# Shaping a minibinder against a ParA family protein

The starting design is an 82-residue minibinder that lays two helices against its target, a ParA family protein from Enterobacterales. Every structure and outcome here is computed by a model, and no binding has been measured.

Target sequence: MNIEKELELRKNIIKISVNSPKGGVGKSTTSLILAYFFAKIANKKVIIVERDPQGTCSLFYQGALKKDKAVFKVVKELSKEDIDTANVIIWDHRPEWDMDVLGDIVVVPYQANGESIFPTVKAINEFNKMGKKVLAFANKTKPRLSALEKNVINTFFPERENHKTIIVPERQAYPNAYIKSTTVFDEDCGIPFADKAKDEFYEVIQGILDLYTGKRESDKIEPSKISEINSSED

Starting design: SIEELEEQYEEFKELFKQYMNGLFKLFAQALEKYENGDDEKRKKARKDMKYILKLARDAYDEYKDTAQEYEDQLEEYEKLLQ

Binder residues from both helices, including Phe12, Phe16, Tyr19 and Ala59, gather around target Phe118. Further along, binder Tyr51, Ile52 and Leu55 cover a patch formed by target Leu148, Val152 and the loop around Asn113. Polar contacts include salt bridges from binder Glu62 to target Lys22 and Lys122.

A script picks the substitutions. Each candidate is built from and compared with the best design so far, called the working design.

## E11S and A59W

Binder Glu11 forms a salt bridge with target Lys129, while binder Ala59 rests against target Phe118. What happens with serine and tryptophan in their places?

Prediction: The candidate ranks far lower, and the model cannot place it reliably. Tryptophan may crowd a space suited to alanine, and serine gives up a charge pair, but the two effects cannot be separated.

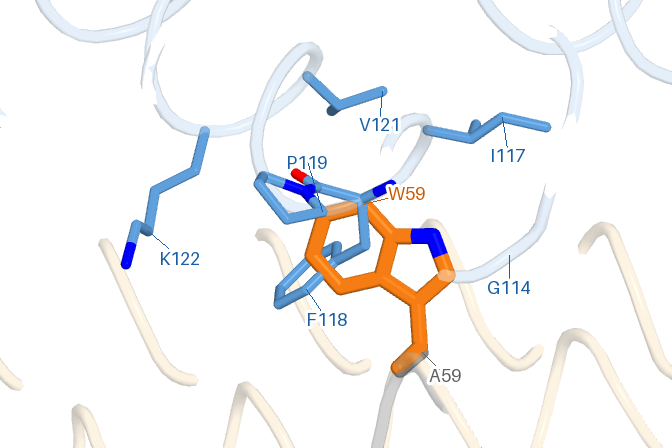
A59W overlaid on the earlier pose, with the old side chain gray, the new one orange, and target residues including Phe118 and Pro119 blue. The close-ups each come from a single predicted structure, whose polar contacts are dashed; only those that persist from model to model count as bonds in the text.

## Y19W and Q29S

Binder Tyr19 nestles among target Ile117, Phe118, Val121 and Phe156, whereas binder Gln29 only grazes target Ile229. How do a larger ring at 19 and a serine at 29 fare?

Prediction: The pair is computed to be strongly unfavorable, leaving the binder's position uncertain. Tryptophan may fit poorly in a hydrophobic site that tyrosine already fills, though Q29S could contribute.

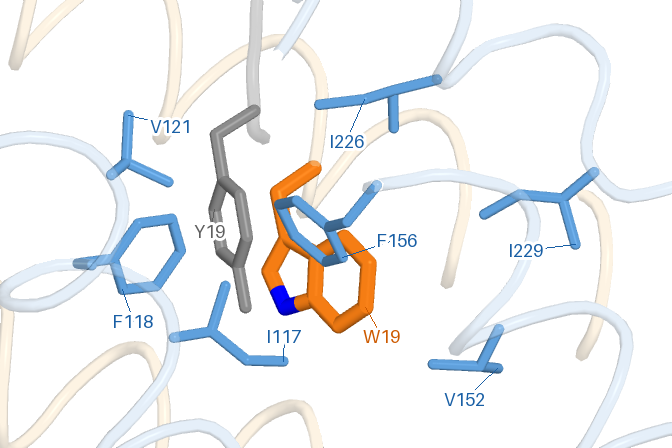
Y19W among target Ile117, Phe118, Val121 and Phe156.

## L26Y and A59F

Binder Leu26 lies against target Asn151 and Val152, and binder Ala59 against target Phe118. What does an aromatic ring at each position do?

Prediction: The candidate ranks much worse, with no dependable binding mode. Both candidates with a ring at 59 have now dropped sharply, which suggests limited room there, although each carries a second substitution.

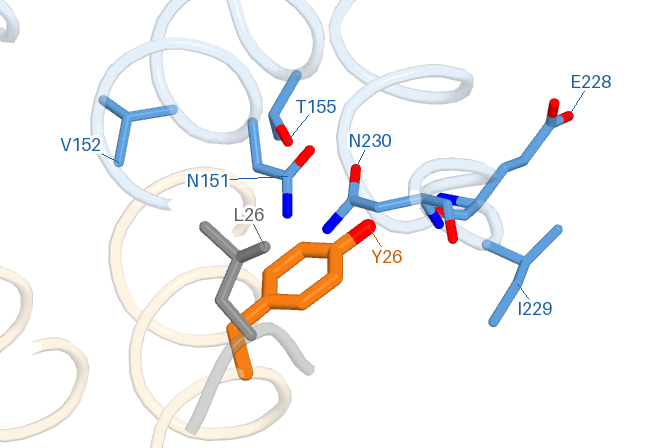
L26Y overlaid on the earlier pose, near target Asn151, Val152 and Thr155.

## E11R and L55Q

E11R reverses the charge facing target Lys129. L55Q puts a polar amide where leucine touches target Asn113, Gly114 and Val152. How does the interface respond?

Prediction: The candidate ranks lower, and the binder shifts. Its Arg11 only brushes target Ile221 and Pro223, and its Gln55 skims target Asn113, Gly114 and Leu148. Among other rearrangements, binder Leu15 leaves target Lys122 and Pro223 and meets Phe156. The lost salt bridge and thinner hydrophobic packing are both plausible causes.

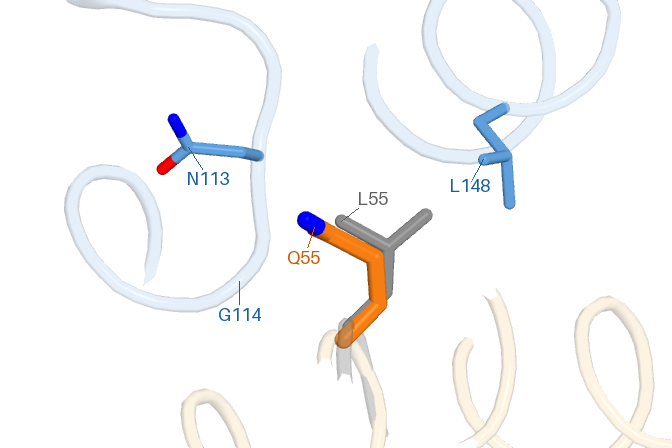
L55Q beside target Asn113, Gly114 and Leu148, with the old binder overlaid on the new pose.

## G22L and K33V

Binder Gly22 makes glancing contact with target Thr155, Ile226 and Ser227, and binder Lys33 leans on target Asp234. What follows when both become branched and hydrophobic?

Prediction: The predicted effect is strongly negative, and no trustworthy complex emerges. Glycine has no side chain, so it may permit a close approach that leucine blocks. The share due to K33V is unknown.

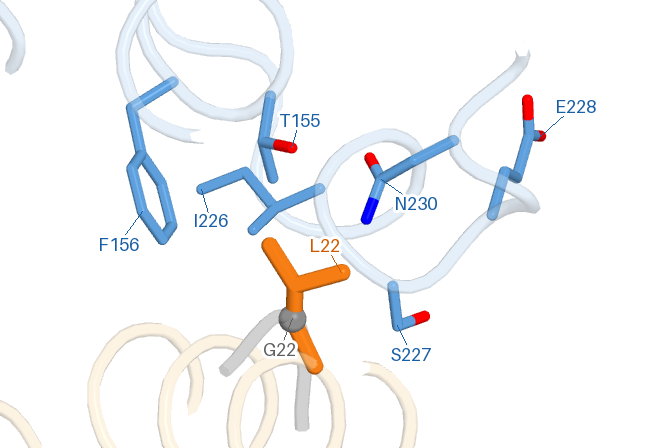
G22L overlaid on the earlier pose, near target Thr155, Ile226 and Ser227.

## Y51F and K54V

Binder Tyr51 touches target Leu148 and hydrogen-bonds to the backbone of target Ala112. Binder Lys54 has no lasting contact with the target. What if the tyrosine loses its hydroxyl and the lysine becomes valine?

Prediction: The candidate ranks higher, and both substitutions enter the working design. Binder Phe51 stays on target Leu148 without the hydrogen bond, and binder Val54 finds no regular partner. The hydroxyl appears dispensable, but these contacts do not explain the gain or show which substitution supplies it.

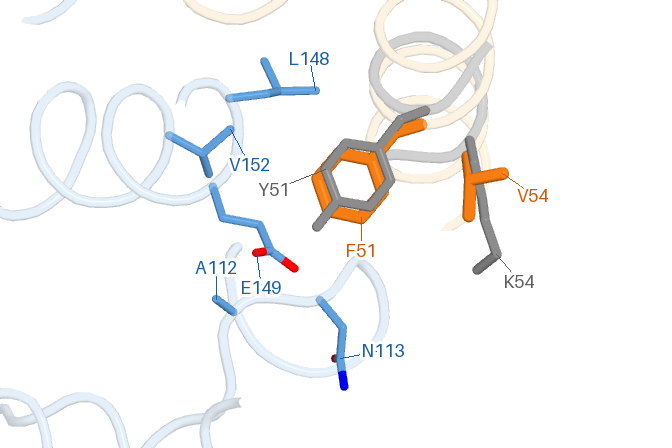
Y51F and K54V, with target Ala112, Asn113 and Leu148.

## L23A and F51G

Binder Leu23 meets target Phe156, and binder Phe51 covers target Leu148. How does the design rank with these cut back to alanine and glycine?

Prediction: It ranks far worse and cannot be positioned with confidence. Two hydrophobic side chains are stripped away together, and glycine tends to loosen a helix, so both packing and folding may suffer.

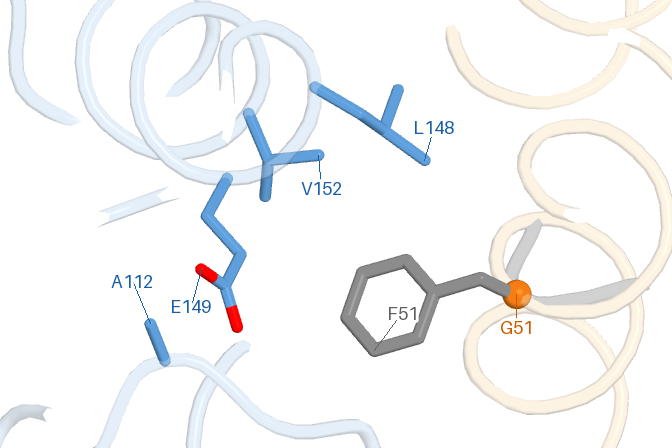
F51G overlaid on the earlier pose, near target Ala112, Leu148 and Val152.

## F12E and E71K

Binder Phe12 sits against target Phe118 and Lys122, while binder Glu71 makes no consistent contact. What comes of an acid at 12 and a base at 71?

Prediction: The combination is computed to be highly unfavorable. Binder Glu12 forms a salt bridge with target Lys122 but loses target Phe118, and binder Glu11 ends up near the like charge of target Glu126. A new charge pair is probably poor compensation for aromatic packing, though E71K may also matter.

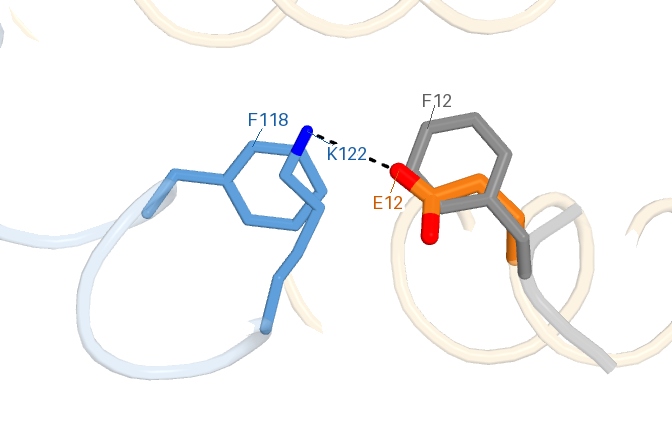
F12E beside target Phe118 and Lys122.

## G22N and T66Q

In the working design, Gly22 lightly touches target Thr155 and Ile226, and binder Thr66 hydrogen-bonds to target Lys122. What is the effect of an amide side chain at each?

Prediction: The candidate ranks much lower, and its placement is unreliable. Polar and hydrophobic replacements for binder Gly22 have both accompanied large drops, hinting that size is the problem, but neither is tested alone.

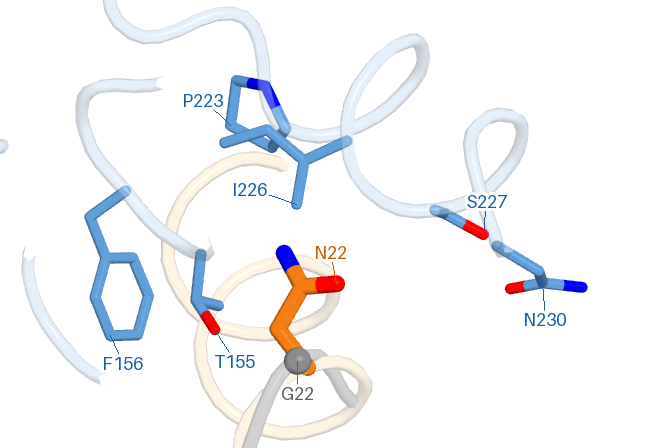
G22N near target Thr155, Phe156 and Ile226.

## K25R

Binder Lys25 has no persistent target contact at this stage. Does arginine, with the same charge on a broader tip, change anything?

Prediction: The substitution is predicted to be harmless, ranking about the same, and the working design keeps lysine. Binder Arg25 hydrogen-bonds to the backbone of target Ser227 and lies against both that residue and target Ile229. Contacts with this possibly flexible stretch near the chain's end may count for little.

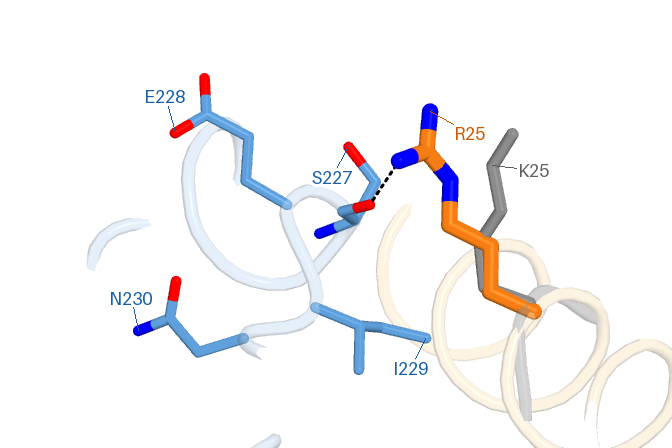
K25R alongside target Ser227, Glu228 and Ile229.

## L55M

Binder Leu55 currently touches target Asn113 and Val152. How does the longer, unbranched methionine compare?

Prediction: The predicted effect is positive, and L55M joins the working design. Binder Met55 keeps both contacts and also reaches target Gly114 and Ile117. Nearby, binder Phe51 meets target Asn113, and binder Asp58 hydrogen-bonds to the backbone of target Glu115, although this brings two acids close together. Methionine's flexibility likely lets it follow the target loop while keeping the patch hydrophobic.

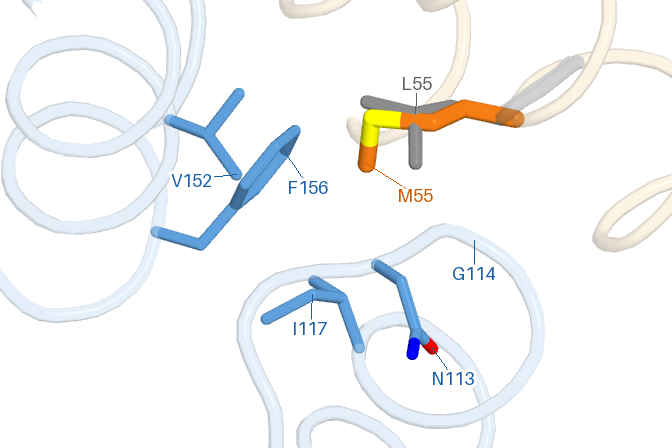
L55M among target Asn113, Gly114, Ile117 and Val152.

## Q18P and E75Q

Binder Gln18, in the first helix, rests on target Pro223 and hydrogen-bonds to target Ser227. Binder Glu75 has no stable partner on the target. What do proline at 18 and glutamine at 75 bring?

Prediction: Together they are predicted to be very harmful. Binder Pro18 retains target Pro223 but loses the hydrogen bond, and binder Gln75 remains unengaged. Proline lacks the backbone NH that a helix relies on, making it the likelier cause.

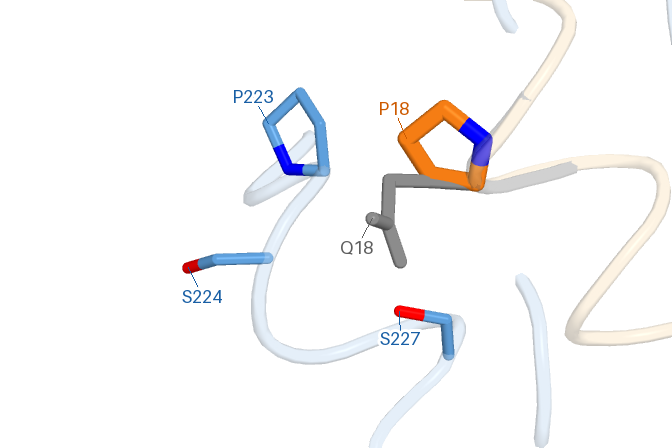
Q18P near target Pro223, Ser224 and Ser227.

## K33R

Binder Lys33 now just brushes target Glu233. What difference does arginine make?

Prediction: The effect is computed to be roughly neutral, so lysine stays. Binder Arg33 holds no lasting contact, suggesting that this peripheral position contributes little with either side chain.

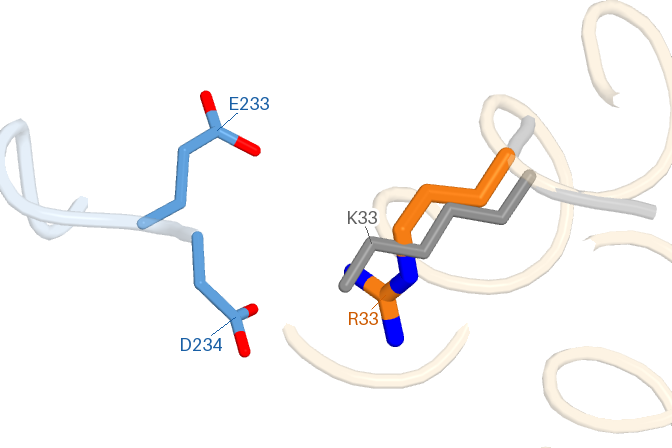
K33R with target Glu233 and Asp234.

## Y19F and Y63T

Binder Tyr19 contacts target Ile117, Phe118, Val121 and Phe156, while binder Tyr63 only grazes target Phe118. What happens when the first loses its hydroxyl and the second becomes threonine?

Prediction: The candidate ranks far lower. Binder Phe19 loses target Val121, although binder Thr63 settles against target Phe118. Elsewhere, the contact from binder Phe51 to target Asn113 and the hydrogen bond from binder Asp58 disappear, and binder Glu11 approaches target Glu126. Small disturbances may add up across the interface, but neither substitution can be singled out.

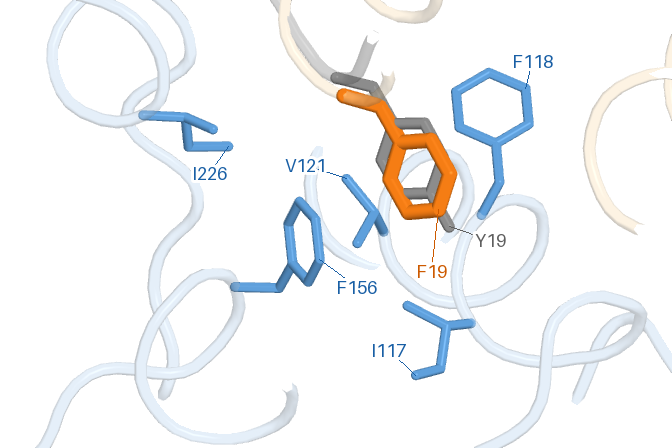
Y19F among target Ile117, Phe118, Val121 and Phe156.

## Q18P

Here proline again replaces binder Gln18, the partner of target Pro223 and Ser227, with binder Glu75 left in place. How does it fare alone?

Prediction: It ranks much worse, so Q18P by itself is enough for a large drop. Binder Pro18 touches target Pro223 and Ile226 but makes no hydrogen bond to Ser227. Binder Leu15 loses target Pro223, binder Met55 loses target Asn113, and binder Glu62 loses its salt bridge to target Lys22. Such scattered losses would fit a distorted helix that changes how the binder sits.

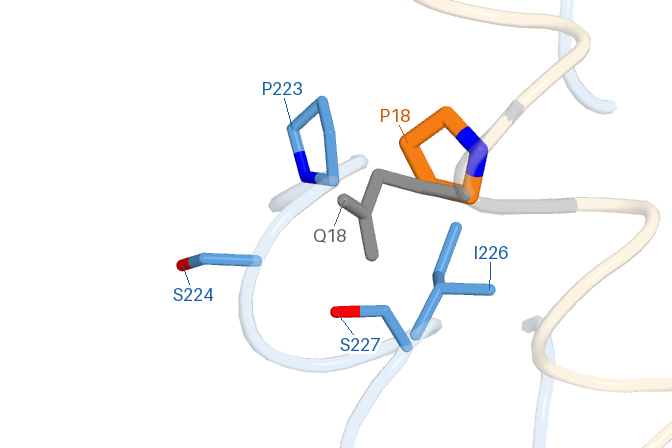
Q18P beside target Pro223, Ile226 and Ser227.

## K25R and K50R

In the current working design, Lys25 hydrogen-bonds to the backbone of target Ser227 and touches target Ser227 and Ile229. Binder Lys50 makes no regular contact. What if both become arginine?

Prediction: The candidate ranks about level and is not carried forward. Binder Arg25 keeps the interactions with target Ser227 but loses Ile229, while binder Arg50 gains no partner. The two basic side chains seem largely interchangeable here.

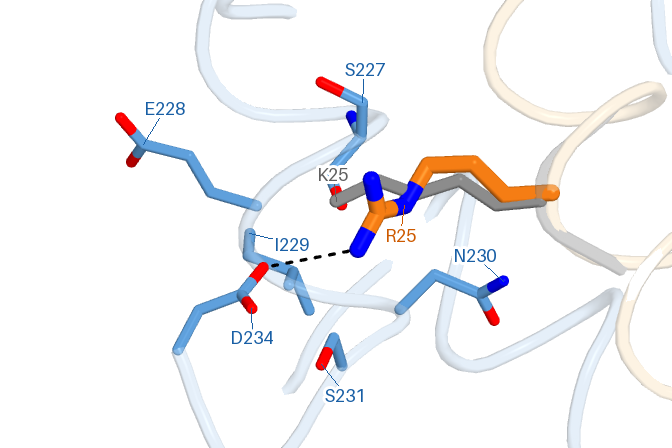
K25R near target Ser227, Ile229 and Ser231.

## The final design: Y51F, K54V and L55M

The best design overall carries Y51F, K54V and L55M. It ranks far higher than the start, and its interface is predicted with confidence.

Final design: SIEELEEQYEEFKELFKQYMNGLFKLFAQALEKYENGDDEKRKKARKDMKFILVMARDAYDEYKDTAQEYEDQLEEYEKLLQ

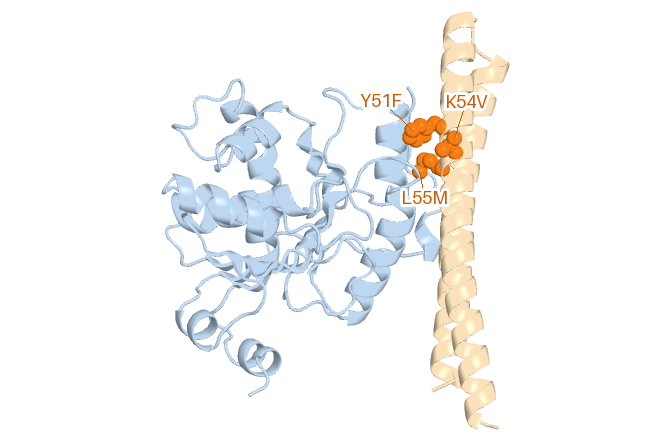
The final complex, with the target pale blue, the binder pale orange and the side chains changed by Y51F, K54V and L55M as orange spheres.

## What this target wants from a binder

The predictions favor a closely fitted hydrophobic center. Binder Phe12, Phe16 and Tyr19 bring aromatic rings to target Phe118, while binder Leu15, Leu23 and Leu26 extend the packing to target Val121, Phe156 and Val152. On the second helix, the model favors a flexible methionine at 55, the only gain traced to a single substitution. It also favors phenylalanine at 51 over target Leu148, in combination with valine at 54.

Polar side chains complete the modelled interface. Acids at binder positions 11 and 62 pair with target lysines, and binder Gln18, Asp58 and Thr66 supply hydrogen bonds. Lysine and arginine serve about equally at binder positions 25, 33 and 50.

The clearest thing to avoid is proline at binder position 18. With less certainty, because the evidence comes from paired substitutions, the predictions also favor keeping positions 22 and 59 small, retaining tyrosine at 19, and avoiding polar or very short replacements for the hydrophobic side chains at 12, 23, 51 and 55.